Biochemist: The target is photoactive yellow protein from Myxococcales: MRHGILEAESLTEDRLGQLSPEEFDALPFGAIKLDAEGRVLIYNAAESAFSRRKPVSVLGRRFFEEVAPCTNVASFRGRFDTLVERGHGTESFDFQFRFRWGTRNVRIRLMVLGDGSRWVFVTAVLTALIPLGEG

The starting minibinder is: NKAIEALEAFIARYRKALRKVVDEVEVDKLTQRQLRKIRKFFEQMSRAGDRLRKIKKSGGDAGEEFRKVEEEFQRLLPSAQENPKALKKLLNQ

Here is the predicted structure of the unmutated complex.
Amino acid sequence: MRHGILEAESLTEDRLGQLSPEEFDALPFGAIKLDAEGRVLIYNAAESAFSRRKPVSVLGRRFFEEVAPCTNVASFRGRFDTLVERGHGTESFDFQFRFRWGTRNVRIRLMVLGDGSRWVFVTAVLTALIPLGEG
Amino acid sequence: NKAIEALEAFIARYRKALRKVVDEVEVDKLTQRQLRKIRKFFEQMSRAGDRLRKIKKSGGDAGEEFRKVEEEFQRLLPSAQENPKALKKLLNQ
């Protein structure tokens, strides 16, 4: 696990289907699984630490309307809904979470798999001192 | 149709009751066993909801699928119809 999945973009559909609950909690990035109504089914340890929300406080709640309303916008939810309508796919993009304790830049990867499962992966990005992918 | 709608309403009421129990518990005092049970309860409700939605989309002529969903929730009915203390007991079993 340590060297096989260091970034969300490296996570394949086949590998994702093989991960145990413990392996999800060991991922170095946030992993969120949603049901067909957008309710949280999985909220791993990395996402819990990043958002300062315990998994039990978000399980069963609607992600876009209740847990992360800042994502209920065209640039995030709109992309997610397009993937859901298509029935499968992935999309990665940069996004900015605004928390009470500060703004955090992240790389988002959305995945909708053929089995109907829906995933949001959240990787923290360094911005001020070491810009990623830029000189 | 009315039976499907009644079960959907029951699942929604049960989700609310479980949410209330979870919100009243001090999160730092939950055991990993209790957390896994809470996750499983929400997963079961999502699965049941998805199955009922599919039955409705197929025109409602899936009595065996409906009966399976109903049976799955009958094991939870006594706890779901009671106050938060009964739901707490379910989490500790």

Structural biologist: All structures and binding effects here are computed predictions, with no experimental measurement behind them.

Biochemist: The binder's Leu30, in a loop, rests against target Val56. Is L30I an upgrade?

Structural biologist: No, it is predicted to be a large downgrade from the starting design, our reference. No reliable binding pose emerges. Isoleucine branches closer to the backbone, which may suit this loop poorly in the starting sequence.

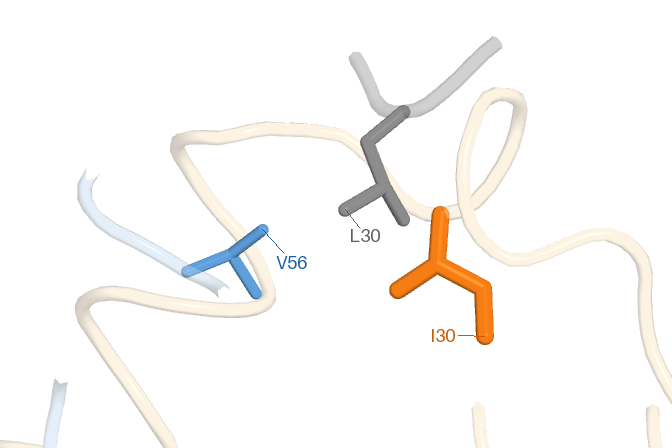
L30I is overlaid on the reference pose near target Val56, with the old side chain gray, the new one orange and target residues blue. These views use one predicted model apiece and draw its polar contacts as dashes; only those that persist from model to model count as bonds in the text.

Biochemist: Ser46, in binder helix 2, hydrogen-bonds to target Asp35. Does S46N improve, impair or maintain binding?

Structural biologist: It likely impairs binding severely. The candidate cannot be placed with confidence. Asparagine can also donate hydrogen bonds, but perhaps it is too long for a spot that fits a small hydroxyl.

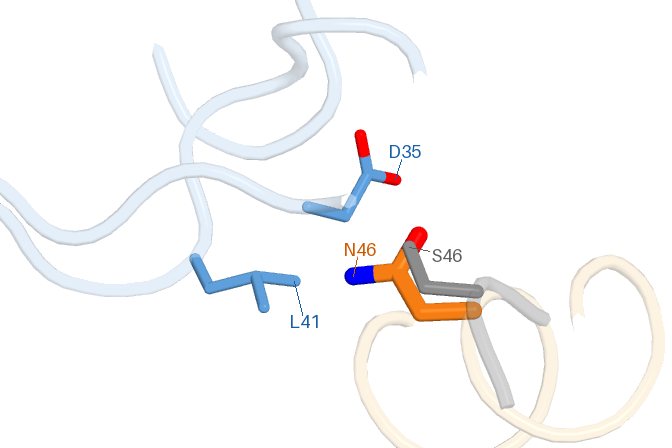
S46N is overlaid on the reference pose beside target Asp35 and Leu41.

Biochemist: Phe42, on the same helix, lies against target Leu59 and Gly60. Is F42L likely to gain or lose affinity?

Structural biologist: Likely to lose a great deal, and its position on the target becomes uncertain. Glycine leaves backbone exposed for a flat ring to cover, which leucine probably does less well.

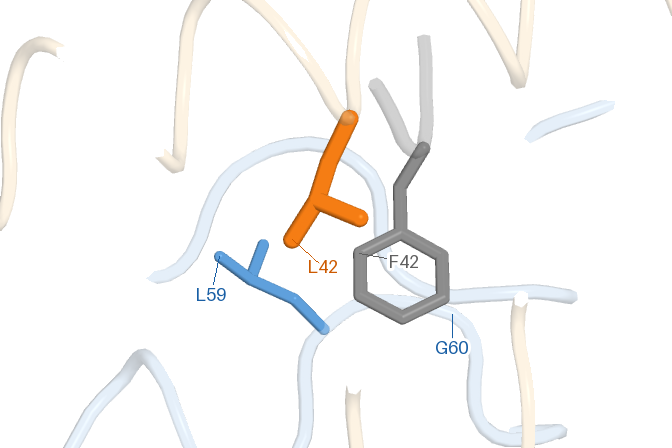
F42L is overlaid on the reference pose beside target Leu59 and Gly60.

Biochemist: In binder helix 2, Arg39 contacts target Leu59, and Arg53 grazes target Ala36. Is R39M+R53K a gain-of-affinity pair?

Structural biologist: No, predicted affinity falls sharply, with no dependable pose. Methionine removes a polar tip while lysine keeps the positive charge, but their effects cannot be separated here.

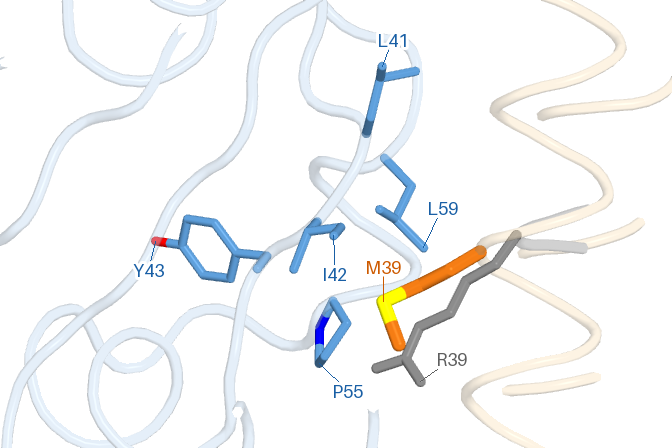
R39M is shown with target Leu41, Ile42, Tyr43, Pro55 and Leu59.

Biochemist: Is R39W alone, replacing that binder arginine beside target Leu59, an upgrade?

Structural biologist: No, a large predicted downgrade. There is no trustworthy complex to inspect, though a rigid, bulky indole may fit badly where a flexible, polar chain sits.

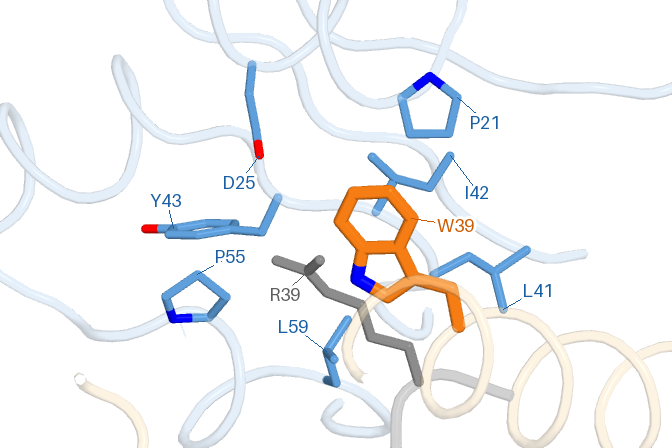
R39W is shown with nearby target residues, including Pro21, Leu41 and Leu59.

Biochemist: Leu35, in binder helix 2, touches target Val56. What is your estimate for L35Y?

Structural biologist: It likely improves binding, and this candidate becomes the reference. Tyr35 keeps the Val56 contact and also reaches target Pro55 and Leu59. The larger ring probably helps by covering more of this nonpolar patch.

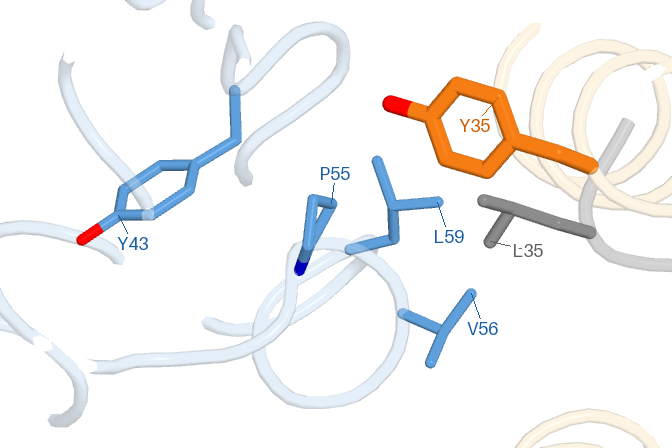
L35Y is shown with target Tyr43, Pro55, Val56 and Leu59.

Biochemist: Arg19, in binder helix 1, hydrogen-bonds to the backbone of target Val56 and Leu59, but lies against the like-charged target Arg61. Would R19Q gain or lose affinity?

Structural biologist: It is likely to lose heavily, and no convincing pose remains. Glutamine removes the charge repulsion, but is probably too short to reproduce arginine's backbone hydrogen bonds.

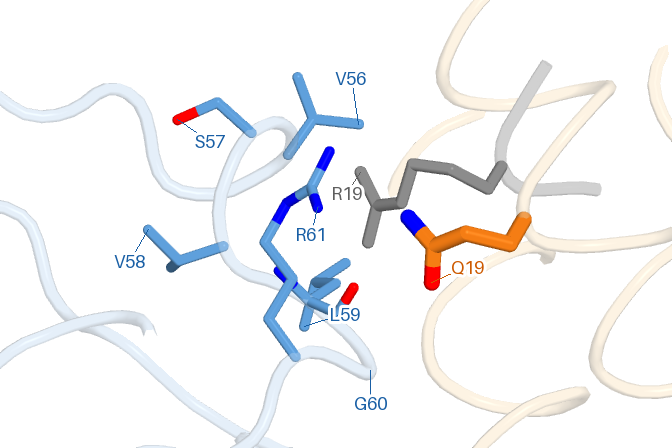
R19Q is shown with the target stretch from Val56 to Arg61.

Biochemist: Arg15, in binder helix 1, sits against the target's own Arg39, while binder Phe42 covers target Leu59 and Gly60. Does R15Q+F42S raise affinity?

Structural biologist: No, computed affinity drops steeply, and the placement is unresolved. Losing the ring is a plausible cause, given F42L, but the pair cannot tell us what removing the Arg15 charge does alone.

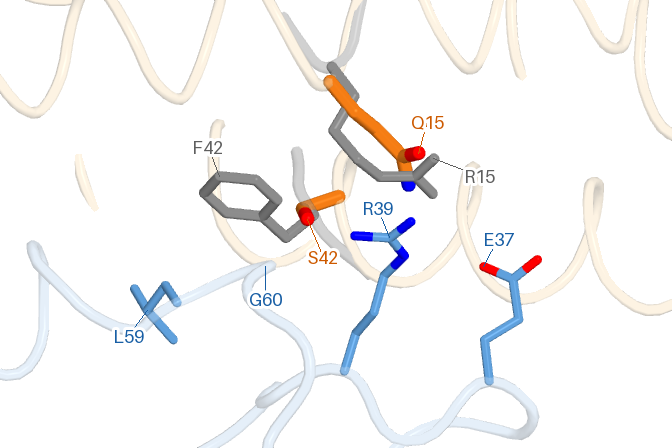
R15Q+F42S is overlaid on the reference pose with target Glu37, Arg39, Leu59 and Gly60.

Biochemist: Binder Arg15 still meets target Arg39, and binder Arg39 now touches target Pro21, Leu41 and Leu59. Is R15L+R39W an upgrade?

Structural biologist: No, it is modelled as a major downgrade, without a credible pose. Tryptophan also fares badly alone, so it may be enough to explain this, leaving the effect of Leu15 unknown.

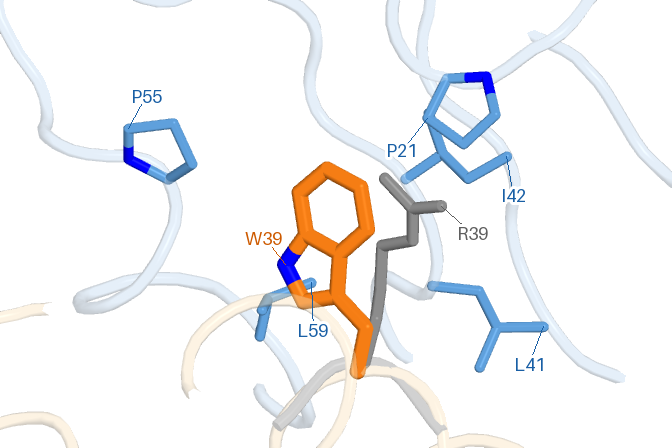
R39W is overlaid on the reference pose with target Pro21, Leu41, Ile42, Pro55 and Leu59.

Biochemist: Binder loop residue Val27 contacts target Lys54 and Val56. Changing it along with that same binder Arg39 gives V27E+R39Q. Is binding improved, impaired or maintained?

Structural biologist: Likely improved, and both substitutions join the reference. Glu27 keeps the same neighbors, while Gln39 hydrogen-bonds to the backbone of target Leu41 in place of arginine's packing. Target Val56 loses its backbone bond to binder Arg19 and its contact with binder Tyr35. The new hydrogen bond may outweigh those losses, or a negative charge near Lys54 may help, although no salt bridge appears. Neither substitution can take sole credit.

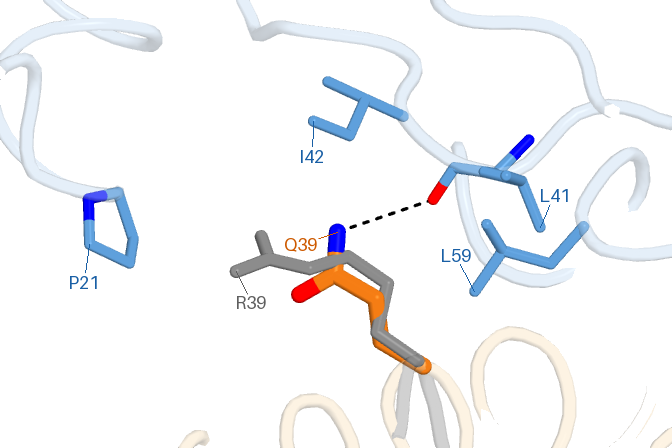
R39Q is shown with target Pro21, Leu41, Ile42 and Leu59.

Biochemist: Phe10, in binder helix 1, has no steady target contact, and binder Leu30 still rests on target Val56. Is F10K+L30I likely to gain or lose affinity?

Structural biologist: Likely to gain, so both are carried forward. Lys10 makes no lasting contact, Ile30 touches Val56, and binder Arg19 and Tyr35 recover their interactions with Val56. Since L30I alone fares so poorly in the starting design, its effect seems to depend on context, whether Lys10 or the substitutions already adopted.

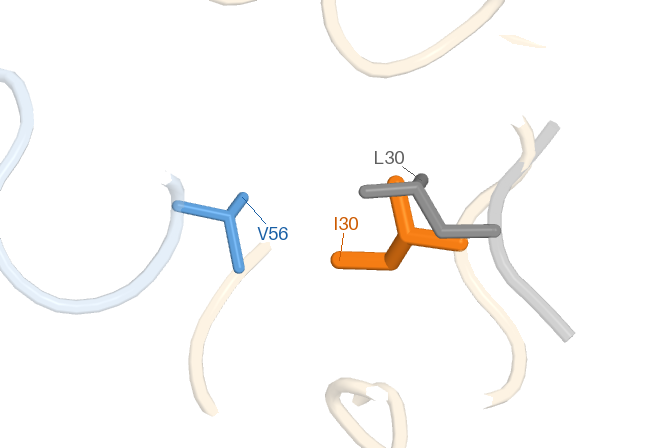
L30I is shown with target Val56.

Biochemist: Glu70, in binder helix 3, has no regular partner on the target. Is E70L a gain-of-affinity substitution?

Structural biologist: No, predicted affinity is about unchanged, and the reference keeps Glu70. Leucine finds no partner either, consistent with a position outside the interface.

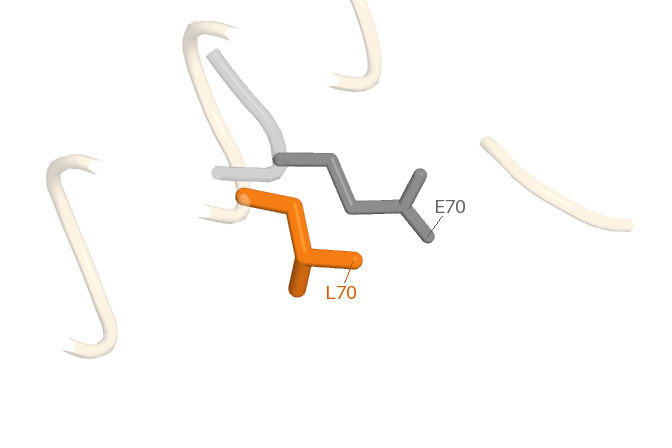
E70L is shown with no target residue close enough to draw.

Biochemist: Binder Arg19 bonds to the backbone of target Val56 and Leu59 and leans on Ser57 and Arg61. Is R19Y an upgrade?

Structural biologist: No, a predicted downgrade. Tyr19 hydrogen-bonds to target Arg39 and to the backbone of Gly60 and Arg61, and packs against those last two. These new bonds apparently do not make up for the old ones. Together with R19Q, this suggests that arginine's hold on the Val56 and Leu59 backbone is worth the nearby like charge.

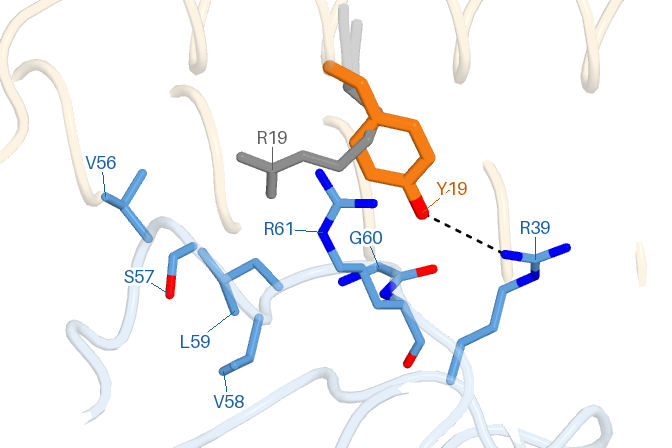
R19Y is shown with target Arg39 and the stretch from Val56 to Arg61.

Biochemist: Neither Ala17 in binder helix 1 nor Arg51 in helix 2 consistently touches the target. How do you expect A17Q+R51E to affect binding?

Structural biologist: It likely impairs binding greatly, leaving no reliable pose. The contacts do not explain this. Added bulk or a reversed charge might disturb the binder's own fold, but that is conjecture.

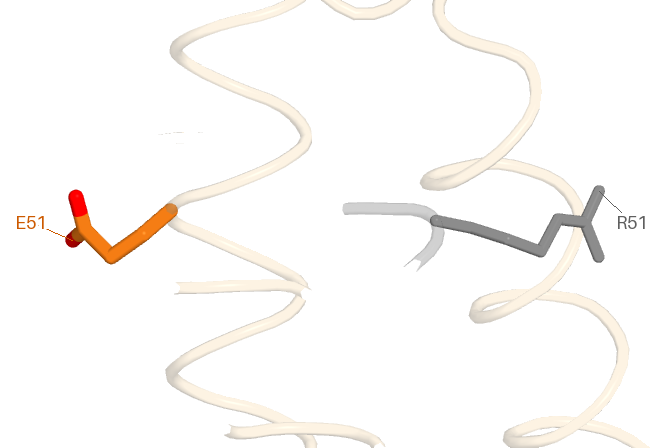
R51E is overlaid on the reference pose, with no target residue close enough to draw.

Biochemist: Gln81, in a binder loop, also lacks a steady target contact. Would Q81F gain or lose affinity?

Structural biologist: It is likely to gain, and this candidate becomes the reference. Phe81 does not engage the target steadily either, so the contacts offer no explanation, and any benefit is presumably indirect.

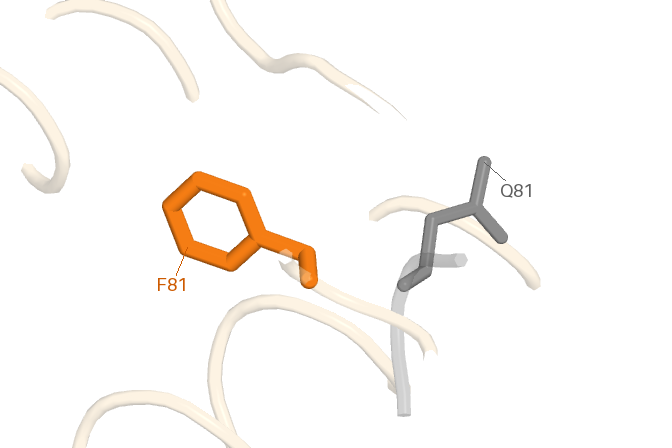
Q81F is shown with no target residue close enough to draw.

Biochemist: Binder Gln39 hydrogen-bonds to the backbone of target Leu41 and now touches Leu59. Is Q39V a gain-of-affinity substitution?

Structural biologist: No, it reduces predicted affinity. Val39 retains the Leu59 contact, but its side chain cannot form the hydrogen bond. That loss is the likely cost, and it fits the poor showing of candidates with largely nonpolar methionine or tryptophan here.

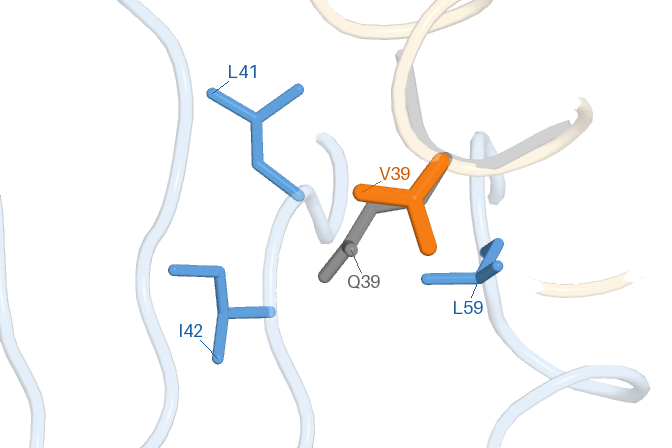
Q39V is shown with target Leu41, Ile42 and Leu59.

Biochemist: Which candidate is best overall?

Structural biologist: The one carrying F10K+V27E+L30I+L35Y+R39Q+Q81F. It is predicted to bind far better than the start, with a confidently modelled interface.

Its sequence is: NKAIEALEAKIARYRKALRKVVDEVEEDKITQRQYRKIQKFFEQMSRAGDRLRKIKKSGGDAGEEFRKVEEEFQRLLPSAFENPKALKKLLNQ

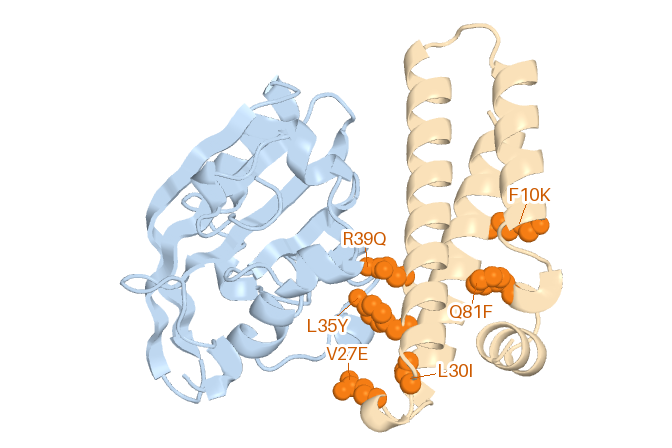
The final complex is shown with the target pale blue, the binder pale orange and side chains that differ from the start as orange spheres.

Biochemist: What does this target want from a binder?

Structural biologist: The predictions favor covering the target's Pro55, Val56, Leu59 and Gly60 with aromatic rings, from binder Tyr35 and Phe42, while Glu27 and Ile30 flank Val56. They also favor polar side chains that fit particular partners: binder Arg19 for the backbone of Val56 and Leu59, Gln39 for the backbone of Leu41, and a small Ser46 for Asp35.

Around these, binder Asp23, Asp28 and Arg53 form modelled salt bridges with target Arg61, Lys54 and Glu37, respectively, though no candidate isolates their value. Phe81 is favored for reasons the contacts leave open, and Ile30 only alongside other substitutions.

The predictions disfavor removing the ring at binder position 42, enlarging Ser46 to asparagine, trading Arg19 for glutamine or tyrosine, and making position 39 hydrophobic. They also argue against assuming that a position is free to change just because it does not touch the target.